The target, an archaeal PadR family transcriptional regulator, has this sequence: MRGFLSFLILWLLNKKPMNGAELASEIEKRKGFRPNPGTIYPALKELTIKKVIIIKAGNGNRKIYTITPNGKEELEIAKAIFLKTFYDVISK

The starting binder is this antibody Fv: VH: EVKLVESGGDLVKPGGSLKLSCAASGFTISEYRMSWVRQTPDKRLEWVATIYGRTGKKYYPDSVKGRFTISRDNAKNTLYLQIDSLKSEDTAIYFCARLDYGYDMDYWGQGTSVTVSS VL: DIVMTQSPATLSVTPGDRVSLSCRASQTIYNHLHWYQQKSHESPRLLIKFADDLASGIPSRFSGSGSGSDFTLSINSVEPEDVGVYYCQNPDPNDLTFGGGTKLEIK

The site includes helical residues (Lys15, Pro69, Asn70, Lys72, Glu73, Glu76), strand residues (Ile54, Lys56, Ile64, Thr66, Ile67) and loop residues (Lys16, Pro17, Lys51, Thr68). VH covers Asn70 and the nearby glutamates, VL reaches from Lys15 to Lys56, and both meet at Pro69. Binder residues are marked VH or VL and numbered sequentially along each chain, not by an antibody scheme. All structures and binding outcomes here are computed, not measured.

Round 1 raises a flag on VL N31Y: a large predicted affinity gain. In CDR-L1, VL Asn31 only grazes the target's Lys56 and Thr66, whereas tyrosine packs against both and reaches Pro17. The broad ring probably fills space that asparagine leaves open. This variant becomes the baseline.

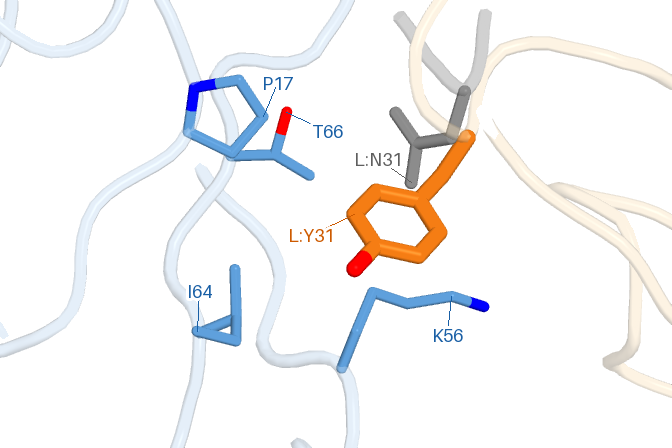
VL N31Y beside target Pro17, Lys56, Ile64 and Thr66, with the old side chain gray, the new one orange and the target's residues blue. Throughout, dashed lines are the polar contacts of just the one model drawn; the discussion ignores those that don't recur across predictions.

In round 2, predicted binding by the VL Y30V variant trails the baseline by far. VL Tyr30 lies against the target's Lys16 and Pro17 and hydrogen-bonds to the Lys15 backbone. With valine, the complex cannot be placed reliably; the short side chain may lack the necessary reach. Tyrosine stays.

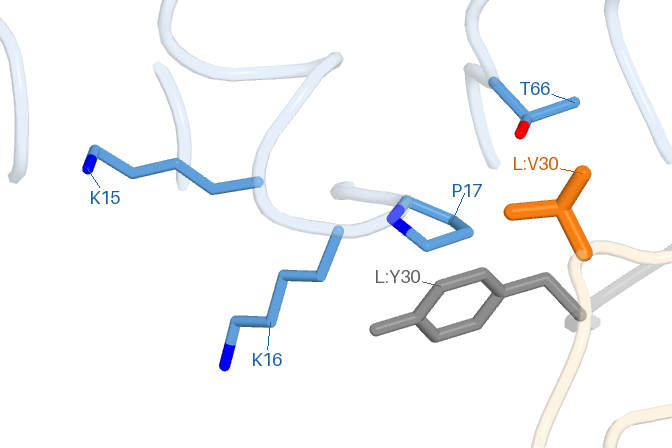
VL Y30V laid onto the earlier pose, with target Lys15, Lys16, Pro17 and Thr66.

Were the binder to take on VH Y101D, as in round 3, the predicted result would be a large loss of binding. VH Tyr101, in CDR-H3, packs against the target's Lys51, Thr68 and Asn70 and makes a backbone-to-backbone hydrogen bond with Asn70. The aspartate variant has no dependable pose, which suggests that a charge near Lys51 cannot replace the ring. The edit is dropped.

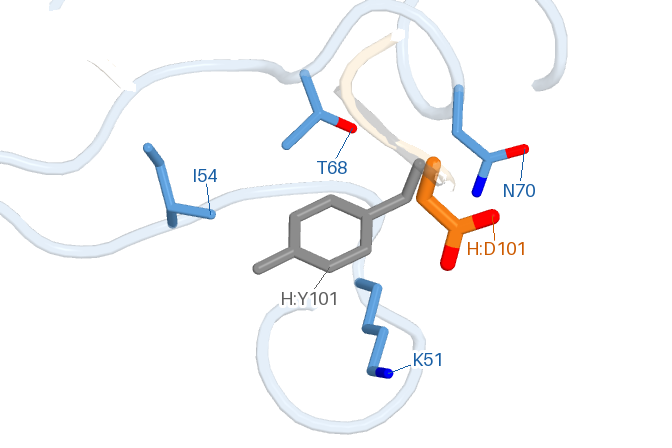
VH Y101D with target Lys51, Ile54, Thr68 and Asn70.

With VL Y31E in round 4, binding is expected to decrease relative to the baseline. Glutamate still touches the target's Lys56, but forms no salt bridge and gives up tyrosine's packing on Pro17 and Thr66. Coverage seems to matter more here than complementary charge, and VL Tyr31 remains.

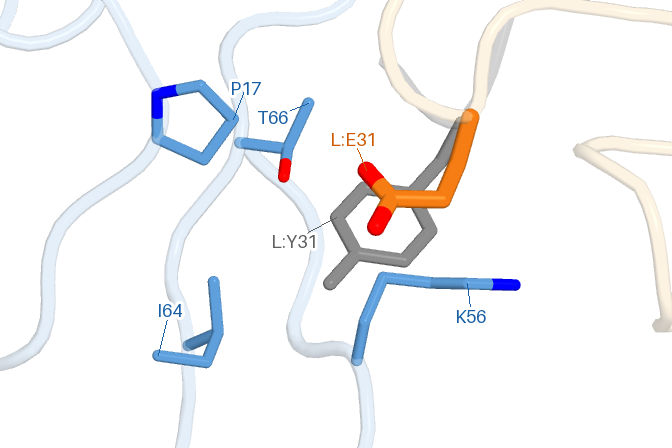
VL Y31E with target Pro17, Lys56, Ile64 and Thr66.

In round 5, VL F50W + P91W is predicted to reduce affinity sharply. VL Phe50, in CDR-L2, rests on the target's Ile54, Thr68 and Pro69, with a backbone hydrogen bond to Lys56. VL Pro91, in CDR-L3, also meets Pro69. The variant has no reliable pose. Tryptophans may crowd this shared surface, though neither edit can be blamed alone, and both are discarded.

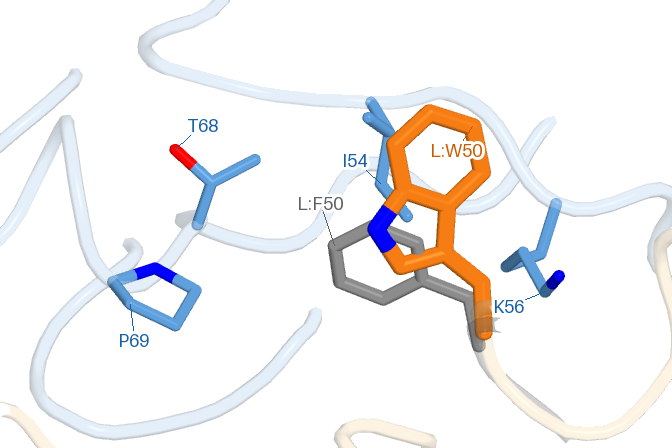
VL F50W laid onto the earlier pose, with target Ile54, Lys56, Thr68 and Pro69.

In round 6, VH G102H pushes predicted binding steeply downward. VH Gly102 just brushes the target's Pro69. Histidine packs on Thr68, but VH Tyr101 loses that same partner and VL Tyr31 loses Pro17. The added side chain appears to displace more useful contacts, so glycine stays.

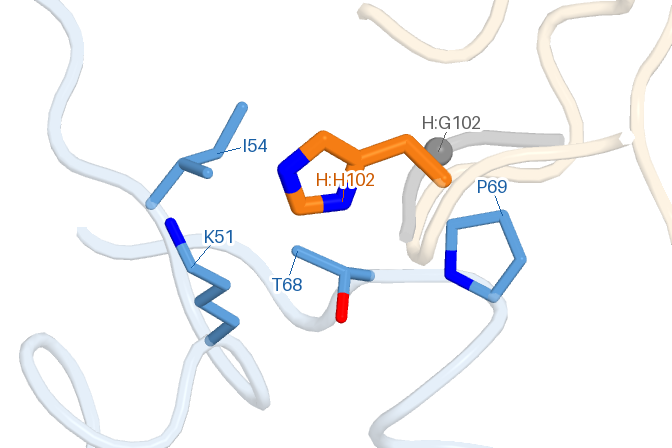
VH G102H with target Lys51, Ile54, Thr68 and Pro69.

Round 7 puts a flag on VH Y52R + G53R: a predicted affinity gain. In CDR-H2, VH Tyr52 packs on the target's Glu73 and hydrogen-bonds to Glu74; arginine keeps the packing and forms salt bridges with Glu73 and Glu76. VH Arg53 only skims Asn70, where glycine has no steady contact. VH Arg33 gains packing on Glu73, while VH Tyr59 loses its hydrogen bond there. Positive charge plausibly suits this acidic helix, but the edits share the credit. Both enter the baseline.

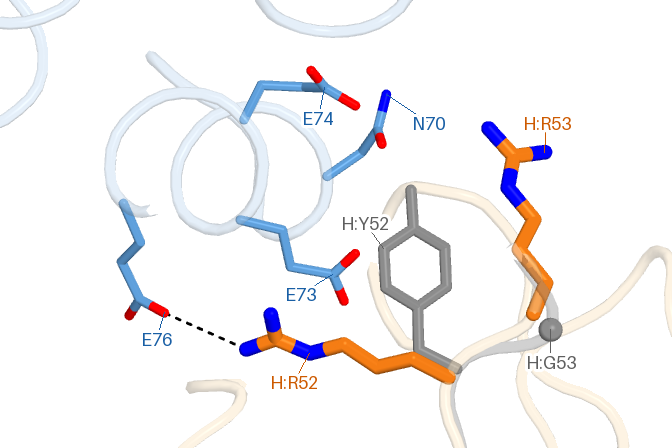
VH Y52R + G53R with target Asn70, Glu73, Glu74 and Glu76.

In round 8, predicted binding by the VH R33Y + R52Y variant resembles that of the baseline. Both positions lose their salt bridges but still pack on the target's Glu73. In CDR-H1, VH Tyr33 keeps arginine's contacts with Asn70 and hydrogen-bonds to Glu73, which VH Tyr103 releases. Meanwhile VH Arg53 bonds to Asn70 and pairs with Glu74, and VH Arg54 packs on Ile77. These gains may offset the losses. The baseline is unchanged.

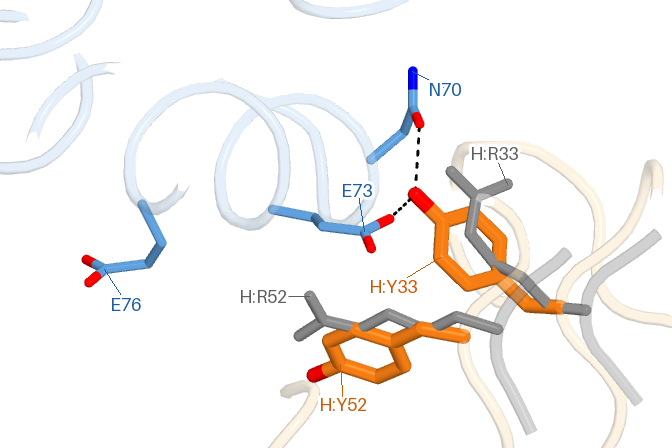
VH R33Y + R52Y with target Asn70, Glu73 and Glu76.

Were the binder to adopt round 9's VH R33Y + VL D53E, a loss of binding would be expected. VL Glu53 preserves aspartate's salt bridge to the target's Lys56. VH Tyr33 hydrogen-bonds to Asn70 and packs on Glu73, but lacks arginine's charge pairing. VH Arg52 loses Glu76, VH Arg53 takes over Glu74 from VH Arg54, and VH Tyr59 replaces VH Tyr103 in hydrogen-bonding to Glu73. This reshuffling does not reveal which edit is responsible, and neither is kept.

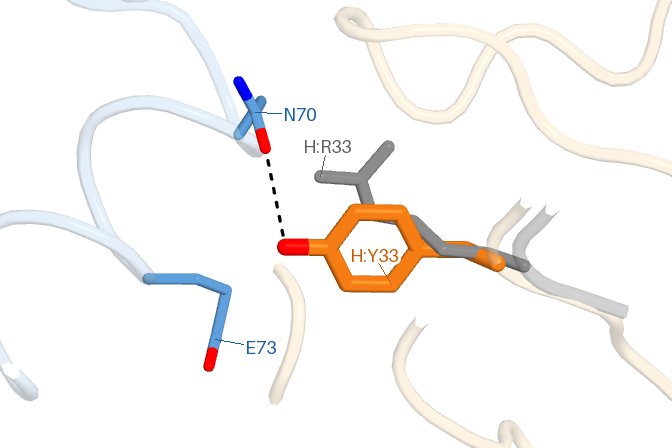
VH R33Y with target Asn70 and Glu73.

With VH Y101Q in round 10, binding is expected to fall far below the baseline. Glutamine retains the backbone hydrogen bond and packing on the target's Lys51 and Asn70, but misses Thr68. VH Arg33 also stops packing on Asn70. Together with the aspartate result, this suggests that the ring's bulk matters. Tyrosine is retained.

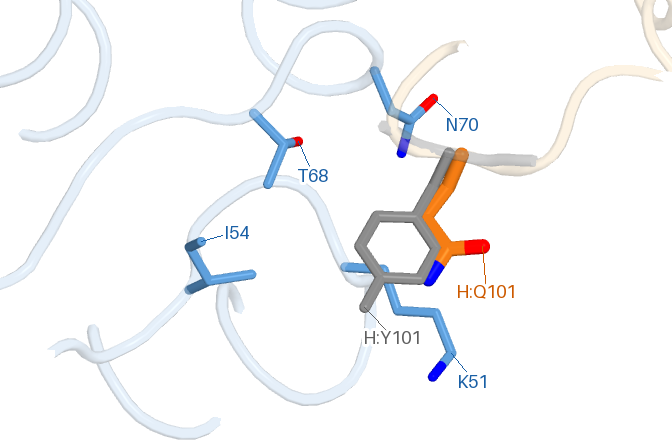
VH Y101Q with target Lys51, Ile54, Thr68 and Asn70.

In round 11, VL H32D is predicted to enhance affinity. In CDR-L1, VL His32 packs on the target's Ile67 and hydrogen-bonds to its backbone. Aspartate trades these contacts for a salt bridge with Lys72, against which VL Pro93 now packs too. Engaging this lysine apparently outweighs the losses, which include VL Tyr30's hydrogen bond to Lys15. The edit joins the baseline.

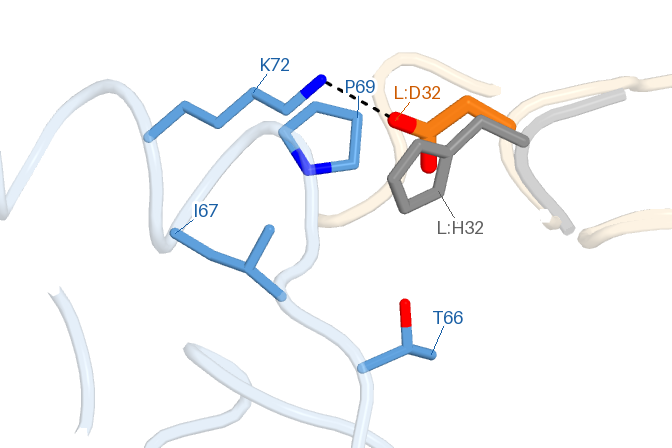
VL H32D with target Thr66, Ile67, Pro69 and Lys72.

In round 12, VH R52Y + Y103R drives predicted binding far downward. It removes both the arginine paired with the target's Glu73 and Glu76 and the CDR-H3 ring resting on Pro69. No trustworthy pose emerges. Round 8 tolerates VH R52Y in different company, so suspicion leans toward VH Y103R, without proof. Neither is carried forward.

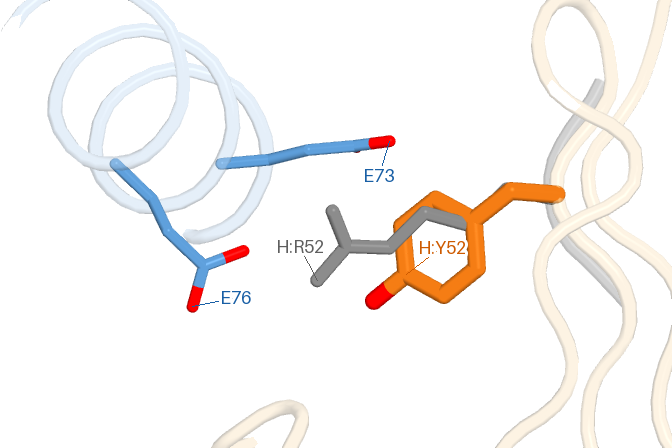
VH R52Y laid onto the earlier pose, with target Glu73 and Glu76.

Round 13 brings a flag on VH Y103T: a large predicted affinity loss. Threonine still touches the target's Pro69, and VH Arg53 gains a salt bridge to Glu74, but VL Pro91 loses Pro69 and VL Pro93 loses Lys72. The tyrosine ring may help seat the neighboring CDR-L3, and it stays.

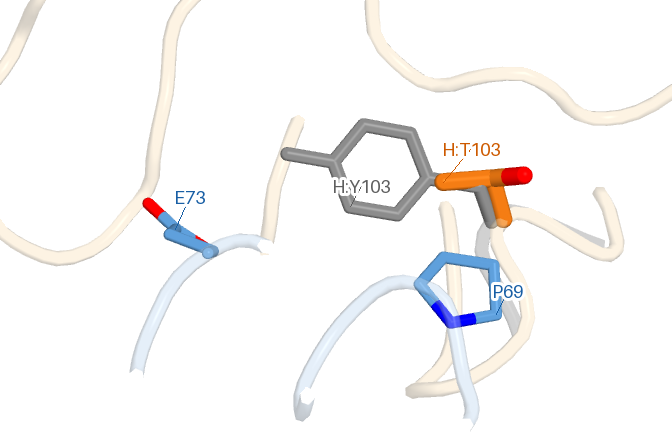
VH Y103T with target Pro69 and Glu73.

Round 14 returns to VL Y31E, and predicted binding trails the current baseline by a wide margin. Again the target's Pro17 and Thr66 are abandoned, leaving only Lys56. VL Tyr30 regains its hydrogen bond to Lys15 and VL Asp92 pairs with Lys72, yet these polar gains seem unable to replace the ring's packing. The edit is set aside.

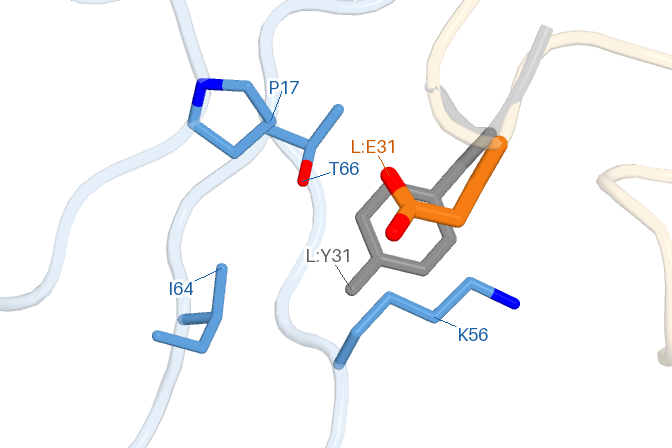
VL Y31E with target Pro17, Lys56, Ile64 and Thr66.

Were the binder to take on VH Y101Q + VL Y30D, as in round 15, predicted binding would drop greatly. VH Gln101 adds a hydrogen bond to the target's Asn70 but again misses Thr68. VL Asp30 keeps Pro17 and loses Lys16, while VL Asp32 picks up Pro69. VH Y101Q already fares poorly alone, so the effect of VL Y30D is uncertain. Both tyrosines remain.

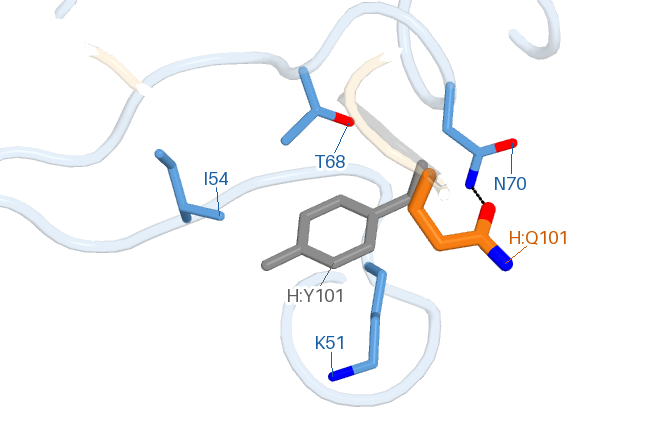
VH Y101Q with target Lys51, Ile54, Thr68 and Asn70.

The best design is the baseline from round 11, carrying VH Y52R + G53R and VL N31Y + H32D. It has a confidently modelled interface and is predicted to bind far better than the start.

Its sequence is: VH: EVKLVESGGDLVKPGGSLKLSCAASGFTISEYRMSWVRQTPDKRLEWVATIRRRTGKKYYPDSVKGRFTISRDNAKNTLYLQIDSLKSEDTAIYFCARLDYGYDMDYWGQGTSVTVSS VL: DIVMTQSPATLSVTPGDRVSLSCRASQTIYYDLHWYQQKSHESPRLLIKFADDLASGIPSRFSGSGSGSDFTLSINSVEPEDVGVYYCQNPDPNDLTFGGGTKLEIK

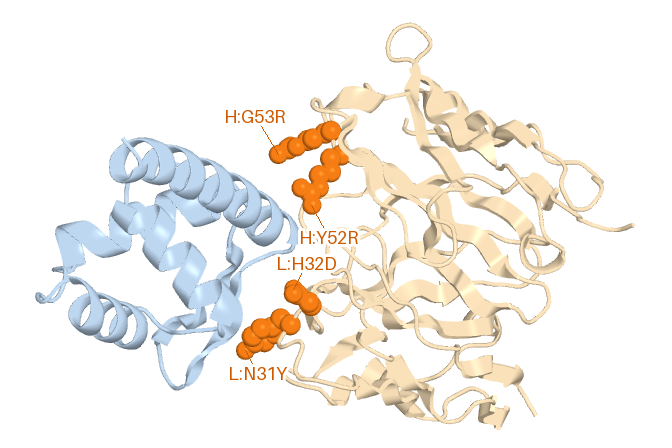
The whole final complex, with the target pale blue, the binder pale orange and side chains that differ from the start as orange spheres.

For this target, the predictions favor an aromatic core flanked by complementary charges. Tyrosines at VL 30 and 31 cover the Pro17 region, and tyrosine at VH 101 spans Lys51, Thr68 and Asn70. VH Tyr103 and VL Phe50, Pro91 and Pro93 surround Pro69, with glycine preferred at VH 102. Arginines at VH 33 and 52 suit the Glu73 and Glu76 patch, although a tyrosine pair does about as well with VH Arg53 present. Aspartate at VL 32 suits Lys72, and aspartates at VL 52 and 53 pair with Lys56. The predictions argue against adding bulk around Thr68 and Pro69, and against trading the core tyrosines for smaller or charged side chains, even where a target lysine lies close by.